The target was an MmcQ/YjbR family DNA-binding protein from Nitrospirota. Its binding site was built mostly from strands and loops, with hydrophobic side chains lying among charged and polar ones.

Target sequence: MPPSKKPPKHHHLLWVVEPLMEEPGYLQKPMFGCLAIYVHYRLMLLMCSGEEPWNGLLIPTDHQFHDSIREEWPDVVQHPVLKKWLYLQETCENFENVAGDIVEAIRINDNRFGVEPQVKKNRRKTTKTRTS

Starting design, an 87-residue minibinder: HIKEVKPKFPNKTYTLAQKIRIASFQIAQDNMAEEEGIYRFTLDGKTFQTELDEDGELKQFIMDGKEIDLEDFDGDFDAMIEYAAQQ

Predicted starting complex, target first:
């Protein structure tokens, strides 16, 4: 039974989130041609492909945190299509340093990053396990 | 329960395939705060319907009432929407 039908787990930016892979609630899921990264059971990053504005990191957050995050990391901008979220373009000059800072902020649970997952999808069945 | 979605596009130069991808992502973005379910949207006079499962994966994709099966594209969402956009 070949498992080749699923999108590949490999993404060329996966190295960015290596420091997060041991955190509680870490999970990678395909999402409409992107790789969604959950940490601490919240959707924290998406890694997409193609051209701008999809190449790089999509950064789920809330409008209330945009100004604070962008002031600290000016290379981070509002995503031009998904305007509730922020975006770090893969080709920005400081990509590696800024991405690393954001990943560290996520790792230490900076509350400006991440959105709650679809908890309502599970409320009826209460599948509570991340079992083996 | 089917939820009508009105995708937003910051400029007018998108291809239909790009519009489908954008609409799908806006559904994913909104779904983080909204009820699970089936989402319907209209692009360039065509009607689309998507359903996500409990894991957030695409369960069903329908264009103008005809199901397009992601398995026919080996799970390649981008290939599927390019096909859909050419119909």
């Amino acid at each position: 039974m070949p498992p080749s039908k699923k999108p590949p787990k490999h993404h060329h930016l996966l190295w960015v989130v290596e420091p997060l892979m041991e955190e509680p609630g870490y999970l990678q899921k395909p999402m409409f041609g992107c790789l969604a990264i959950y940490v601490h059971y919240r959707l924290m990053l998406l890694m997409c492909s193609g051209e701008e504005p999809w190449n790089g990191l999509l950064i789920p957050t809330d409008h209330q945190f945009h100004d604070s995050i962008r002031e600290e990391w000016p290379d981070v901008v509002q995503h031009p299509v998904l305007k509730k979220w922020l975006y770090l373009q893969e080709t920005c000059e400081n990509f590696e340093n800024v991405a690393g800072d954001i990943v560290e902020a996520i790792r230490i649970n900076d509350n400006r990053f991440g959105v709650e997952p679809q908890v309502k999808k599970n409320r009826r069945k209460t599948t509570k396990t991340r079992t083996s | 329960h089917i939820k009508e979605v009105k995708p937003k596009f910051p400029n007018k130069t998108y291809t239909l395939a790009q519009k489908i991808r954008i609409a799908s992502f806006q559904i994913a973005q909104d779904n983080m705060a909204e009820e699970e379910g089936i989402y319907r949207f209209t692009l360039d006079g065509k009607t689309f319907q998507t359903e996500l499962d409990e894991d957030g994966e695409l369960k069903q994709f329908i264009m103008d009432g005809k199901e397009i099966d992601l398995e026919d594209f080996d799970g390649d969402f981008d290939a599927m929407i390019e096909y859909a956009a050419q119909q």

The binder's first helix supplied most of the starting interface, setting Phe25 against target Phe32, Cys34, Leu46, Cys48 and Leu82, and Ile22 against target Trp54 and Val81. Each trial swapped binder residues in the working design, meaning the best variant up to that point. All structures and outcomes were computed, and none was tested experimentally.

Trial 1 made Glu54Lys at a loop position with no stable target contact. The prediction was that this was probably a neutral change. The lysine only grazed target Gln118 and Asn122, apparently too loosely for the charge reversal to matter.

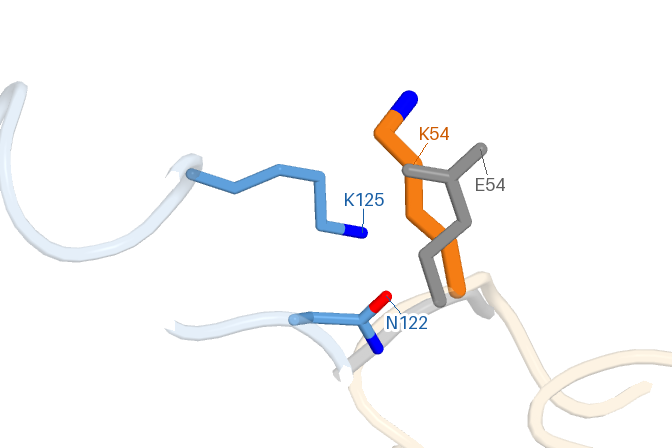
Glu54Lys near target Asn122 and Lys125, with the old side chain gray, the new one orange and target residues blue. Only one of the repeated predictions is pictured each time, with dashes for its possible hydrogen bonds; a bond that most other predictions lack is treated as absent in the text.

Trial 2 paired Glu35Asp, at a loop residue brushing target Gln118, with Phe77Ile, where the second helix rested on target Phe32. The modelled variant was likely on par with the working design. Asp35 lost contact and the pose shifted, but Ile77 still met target Phe32, suggesting that a branched hydrophobe could replace the ring.

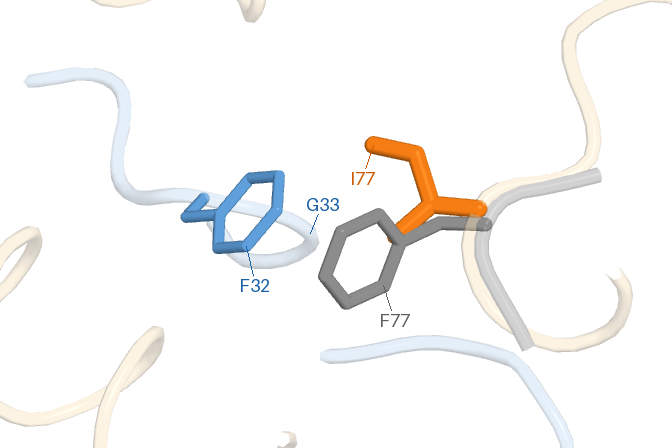
Phe77Ile beside target Phe32 and Gly33.

Trial 3 made Ser24Val and Gln26Tyr in the first helix, where the serine lay against target Phe32 and the glutamine hydrogen-bonded to the backbone of target Val81. Relative to the working design, predicted affinity stayed at baseline. Val24 kept its contact while Tyr26 lost the hydrogen bond, so that bond was perhaps dispensable or its loss offset.

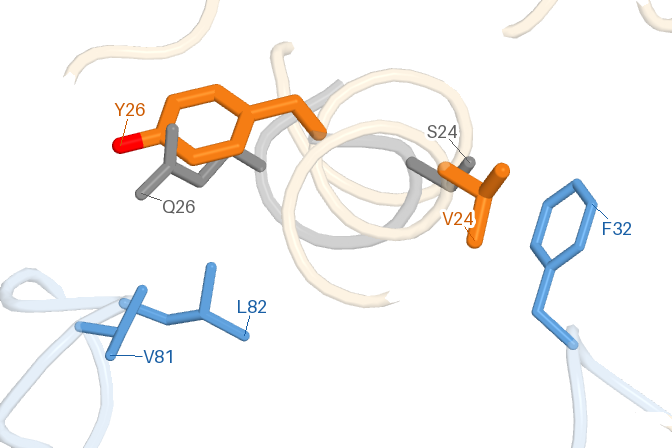
Ser24Val and Gln26Tyr with target Phe32, Val81 and Leu82.

Trial 4 combined Gln29Met and Glu34Ser. The helical glutamine had packed against target Leu82, Lys84 and Trp85, and the loop glutamate had skimmed target Gln118. Scoring suggested unchanged binding. Met29 retained packing only with Trp85 and Ser34 made no lasting contact, but new contacts elsewhere in a shifted pose may have compensated.

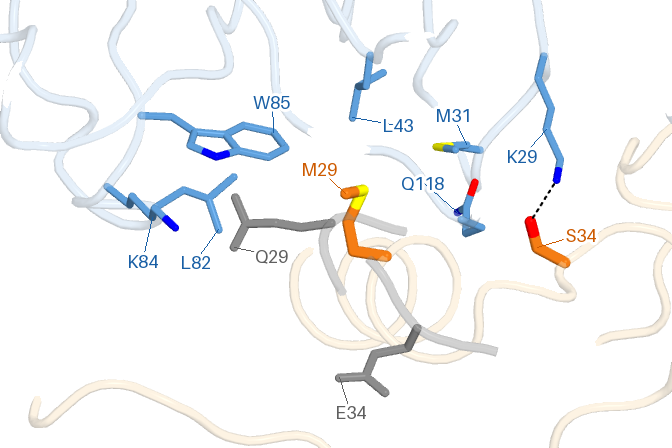
Gln29Met and Glu34Ser with target Leu82, Lys84, Trp85 and Gln118.

Trial 5 made Ser24Thr, against target Phe32, and Glu35Asp, at the edge of target Gln118. The pair was predicted to be roughly neutral. Thr24 touched Phe32 only lightly and Asp35 disengaged, implying that neither original contact contributed much.

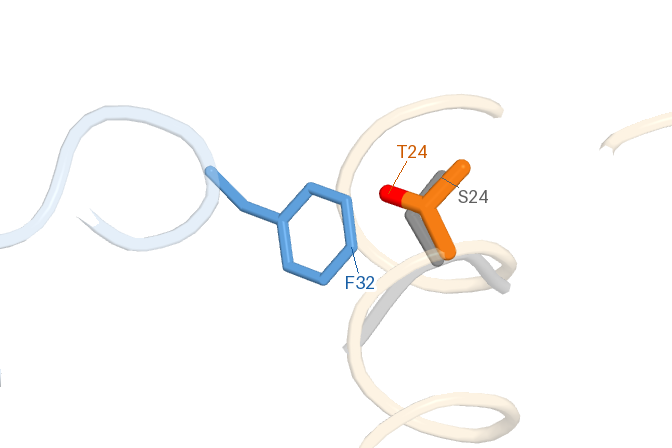
Ser24Thr beside target Phe32.

Trial 6 introduced the loop swaps Tyr14Arg and Gly56Ala. The tyrosine had grazed target Val81, and the glycine had no regular partner. The computed result was likely a poorer binder than the working design. No reliable pose emerged, so contacts could not explain the loss or assign it to either swap.

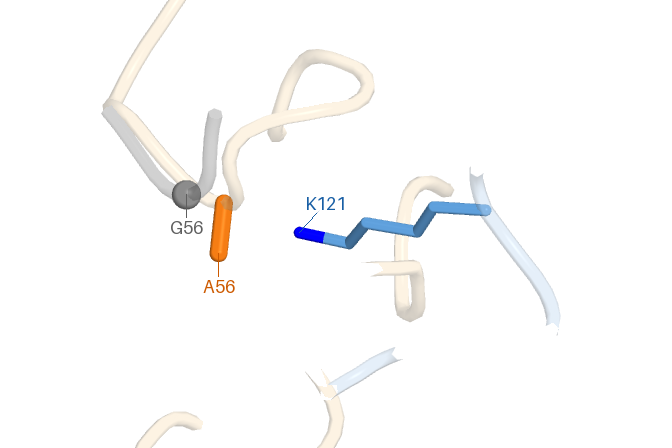
Gly56Ala, laid onto the earlier design's pose, with target Lys121.

Trial 7 made Gln29Trp, facing target Leu82, Lys84 and Trp85, and Gly56Thr, at the unengaged loop glycine. Together they kept predicted affinity at the working design's level. In a shifted pose, Trp29 lay against target Leu43, Trp85 and Val115, while Thr56 brushed target Lys29 and Phe32. The surface around Trp85 seemed to accept varied side chains.

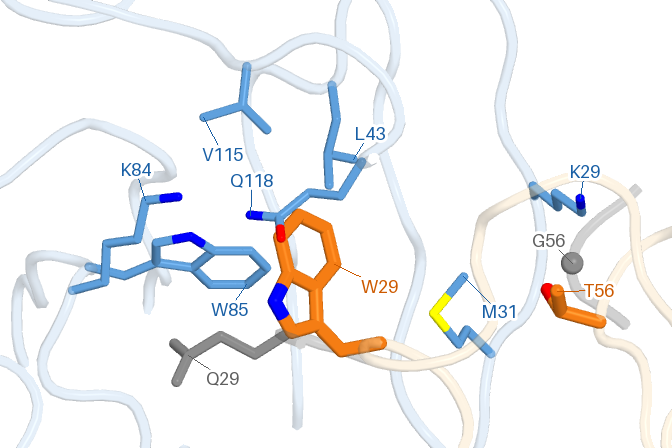
Gln29Trp and Gly56Thr with target Lys29, Leu43, Trp85 and Val115.

Trial 8 made Arg21Lys in the first helix, where arginine loosely touched target Phe32, Gly33, Cys34, Cys48, Ser49 and Trp54. Scoring suggested much better binding, and the variant became the working design. Lys21 settled against Trp54, although binder Ala28 and Met32 each lost some packing. Lysine's smaller charged tip may have fitted more easily, letting its hydrocarbon stem lie along the ring.

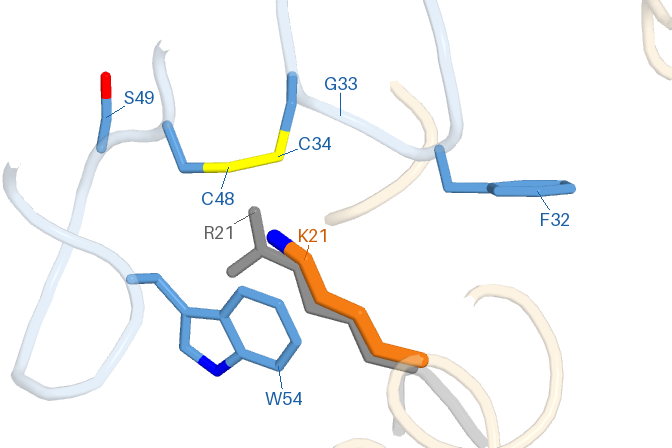
Arg21Lys among target Phe32, Cys34, Cys48 and Trp54.

Trial 9 made Ala28Tyr and Asn31Gln in the same helix. The alanine had slight contact with target Met31 and Phe32, and the asparagine with target Gln118. As modelled, the change was probably neutral. Tyr28 packed against target Met31, Leu43 and Trp85, while Gln31 stayed peripheral. The accompanying shift in pose may have cancelled any benefit of the added packing.

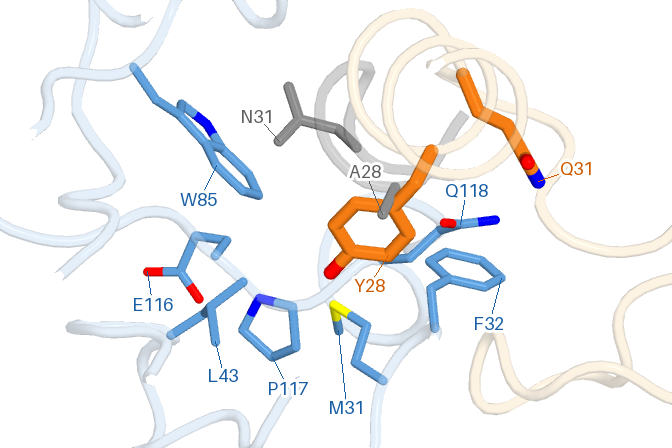
Ala28Tyr and Asn31Gln with target Met31, Leu43, Trp85 and Gln118.

Trial 10 combined Tyr14Ala and Glu34Gly, at loop residues that grazed target Val81 and Gln118, respectively. The variant was predicted to be a far poorer binder than the working design. Ala14 lost contact, Gly34 skimmed target Lys120, and the binder shifted, losing its hydrogen bond to Val81 and its packing against target Lys84. Both trials removing Tyr14 had fared worse, hinting that it supported the binder's shape, though neither isolated it.

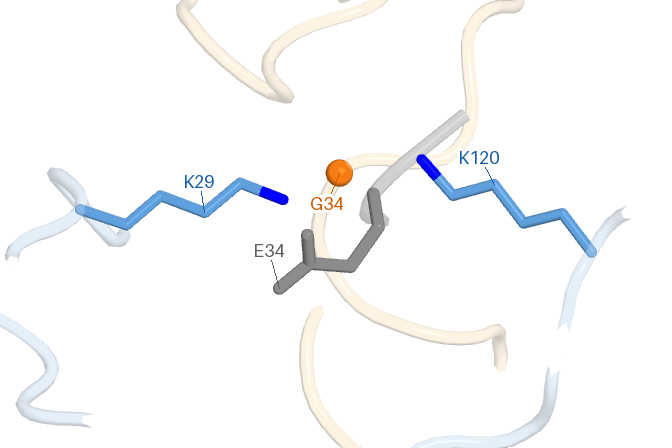
Glu34Gly with target Lys29 and Lys120.

Trial 11 made the adjacent loop swaps Asp55Tyr and Gly56Ala. The aspartate had formed a backbone hydrogen bond to target Lys29, while the glycine had no stable contact. The pair raised predicted affinity far above the working design's and was carried forward. In a shifted pose, Tyr55 packed against target Lys29 and Tyr38 and made a backbone hydrogen bond to the latter, while Ala56 brushed target Met31 and Phe32. An aromatic ring plausibly suited the lysine stem and tyrosine on these strands, but the two swaps' contributions were not separated.

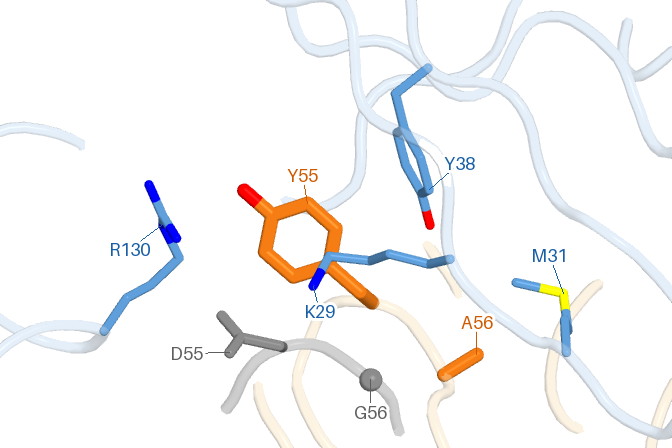
Asp55Tyr and Gly56Ala with target Lys29, Met31 and Tyr38.

Trial 12 paired Lys21Val, at the contact with target Trp54, with Asp78Val, where the second helix lightly met target Phe32 and Gly33. Scoring suggested much poorer binding. Val21 only grazed Phe32, Val78 skimmed target Pro3, Ser4 and Gly33, and the pose moved. Binder positions 21 and 25 both lost their packing against Trp54, possibly because valine was too short at 21, although Asp78Val may have contributed.

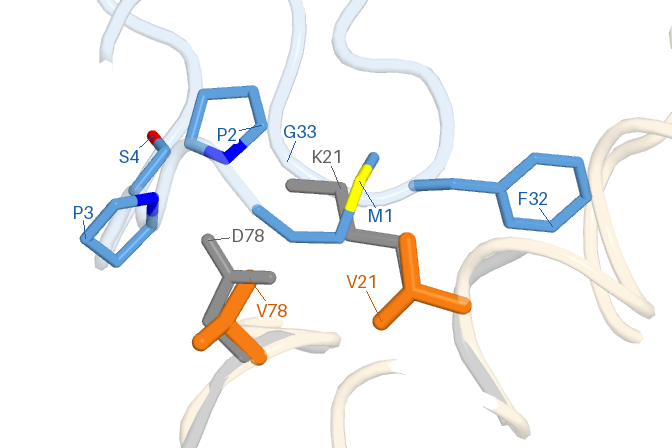
Lys21Val and Asp78Val with target Pro3, Ser4, Phe32 and Gly33.

Trial 13 made Ala33Pro and Glu35Val in a loop, where the alanine rested on target Lys120 and the glutamate had no lasting contact. The prediction indicated a probably better binder, and both swaps were kept. Pro33 packed against target Glu116 and formed a backbone-to-backbone hydrogen bond with target Gln118, which Val35 brushed. Binder residues 55 to 57 gained packing against target Leu27, Pro30 and Met31, while binder Gln29 and Met32 lost some contact. Proline may have stiffened the loop in a suitable shape, but it was not tested alone.

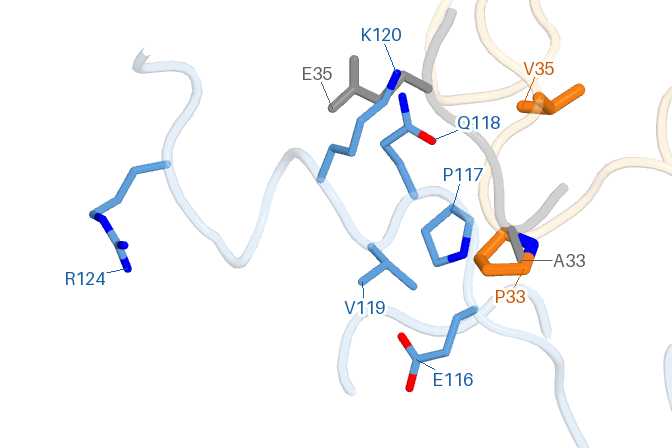
Ala33Pro and Glu35Val along target Glu116, Gln118 and Lys120.

Trial 14 made Phe77Met at the second helix's contact with target Phe32. The modelled variant likely bound less well than the working design. Met77 still met Phe32, so the contacts did not explain the loss. Since isoleucine had been tolerated in an earlier background, methionine's flexibility may have mattered more than the missing ring.

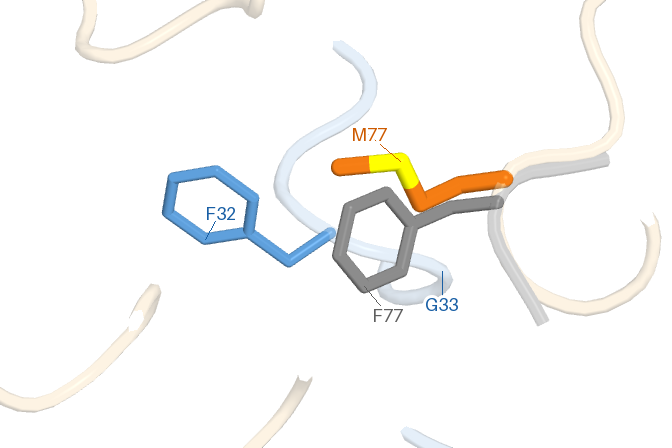
Phe77Met beside target Phe32 and Gly33.

Trial 15 made Glu54Arg at a loop residue that now grazed target Pro117 and Gln118. Predicted affinity remained at the working design's baseline. Arginine kept the same marginal contacts, again suggesting that charge mattered little here.

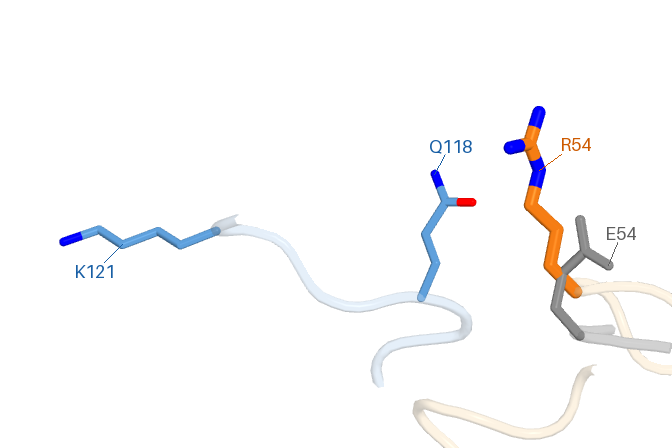
Glu54Arg near target Gln118 and Lys121.

Trial 16 made Glu36Leu at a loop position in slight contact with target Gln118. Scoring pointed to unchanged binding. Leucine found no stable partner, so its hydrophobic surface presumably went unused.

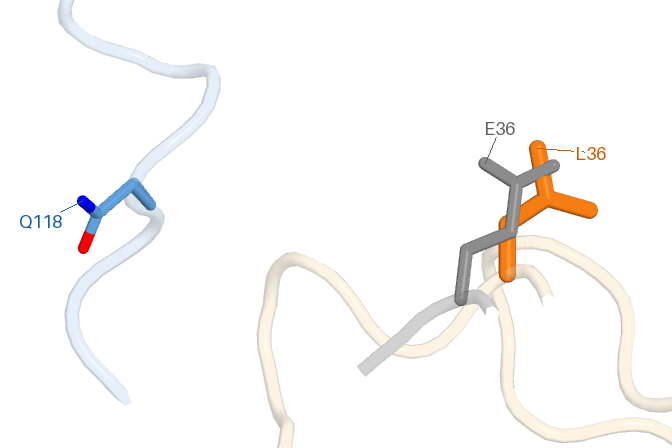
Glu36Leu with target Gln118.

Trial 17 made Phe25Gln in the first helix, where the ring sat among target Met31, Phe32, Cys34, Leu46, Trp54 and Leu82. The computed result was probably a much worse binder. Gln25 hydrogen-bonded to the backbones of Met31 and Phe32 and still lay against Phe32, Trp54 and Leu82, but lost the other packing. New polar contacts, here and elsewhere, apparently could not replace a ring filling this hydrophobic pocket.

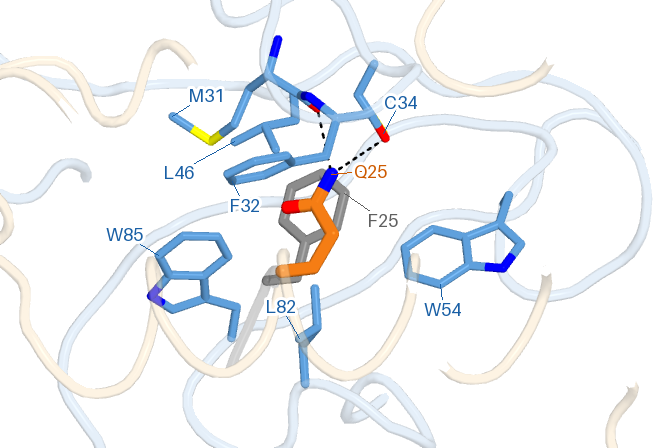
Phe25Gln among target Met31, Phe32, Cys34, Leu46, Trp54 and Leu82.

Trial 18 made Pro10Val at a loop residue resting on target Val81. The variant was predicted to be on par with the working design. Valine preserved the contact, suggesting that either small nonpolar side chain sufficed.

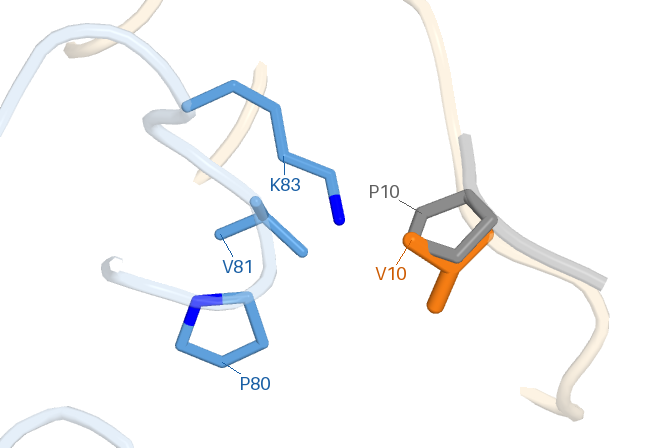
Pro10Val with target Pro80, Val81 and Lys83.

The best design overall came from trial 13 and carried Arg21Lys, Ala33Pro, Glu35Val, Asp55Tyr and Gly56Ala. It was predicted to bind far better than the starting design, with a confidently modelled interface.

Final sequence: HIKEVKPKFPNKTYTLAQKIKIASFQIAQDNMPEVEGIYRFTLDGKTFQTELDEYAELKQFIMDGKEIDLEDFDGDFDAMIEYAAQQ

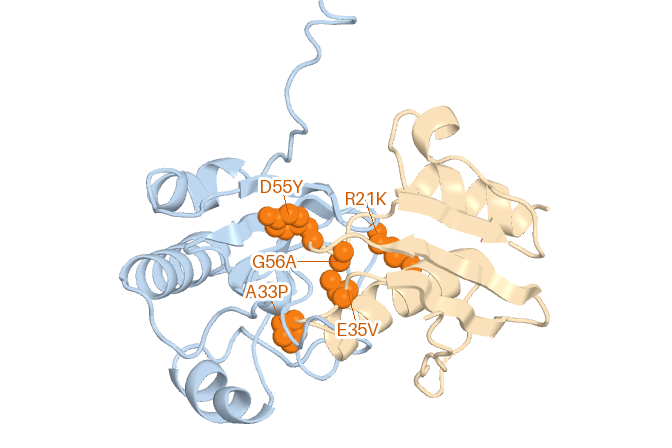
The final complex, with the target pale blue, the binder pale orange and side chains differing from the start as orange spheres.

Overall, the predictions favored a helix that placed phenylalanine at binder position 25 in the target's hydrophobic pocket and lysine at 21 against target Trp54. Around this core, binder Pro10, Ile22 and Gln26 held target Val81, while binder Ser24, Leu52 and Phe77 met target Phe32. Two binder loops extended the interface, each favored as a pair of swaps: aromatic Tyr55 with small Ala56 against the target's strands, and rigid Pro33 with Val35 beside target Glu116 and Gln118. Binder position 29 accepted glutamine, methionine or tryptophan against target Trp85, and changing the charge at peripheral positions 36 and 54 brought no gain. The predictions disfavored polar glutamine at 25, arginine at 21 and methionine at 77 and, on the weaker evidence of paired swaps, a short side chain at 21 or the removal of Tyr14.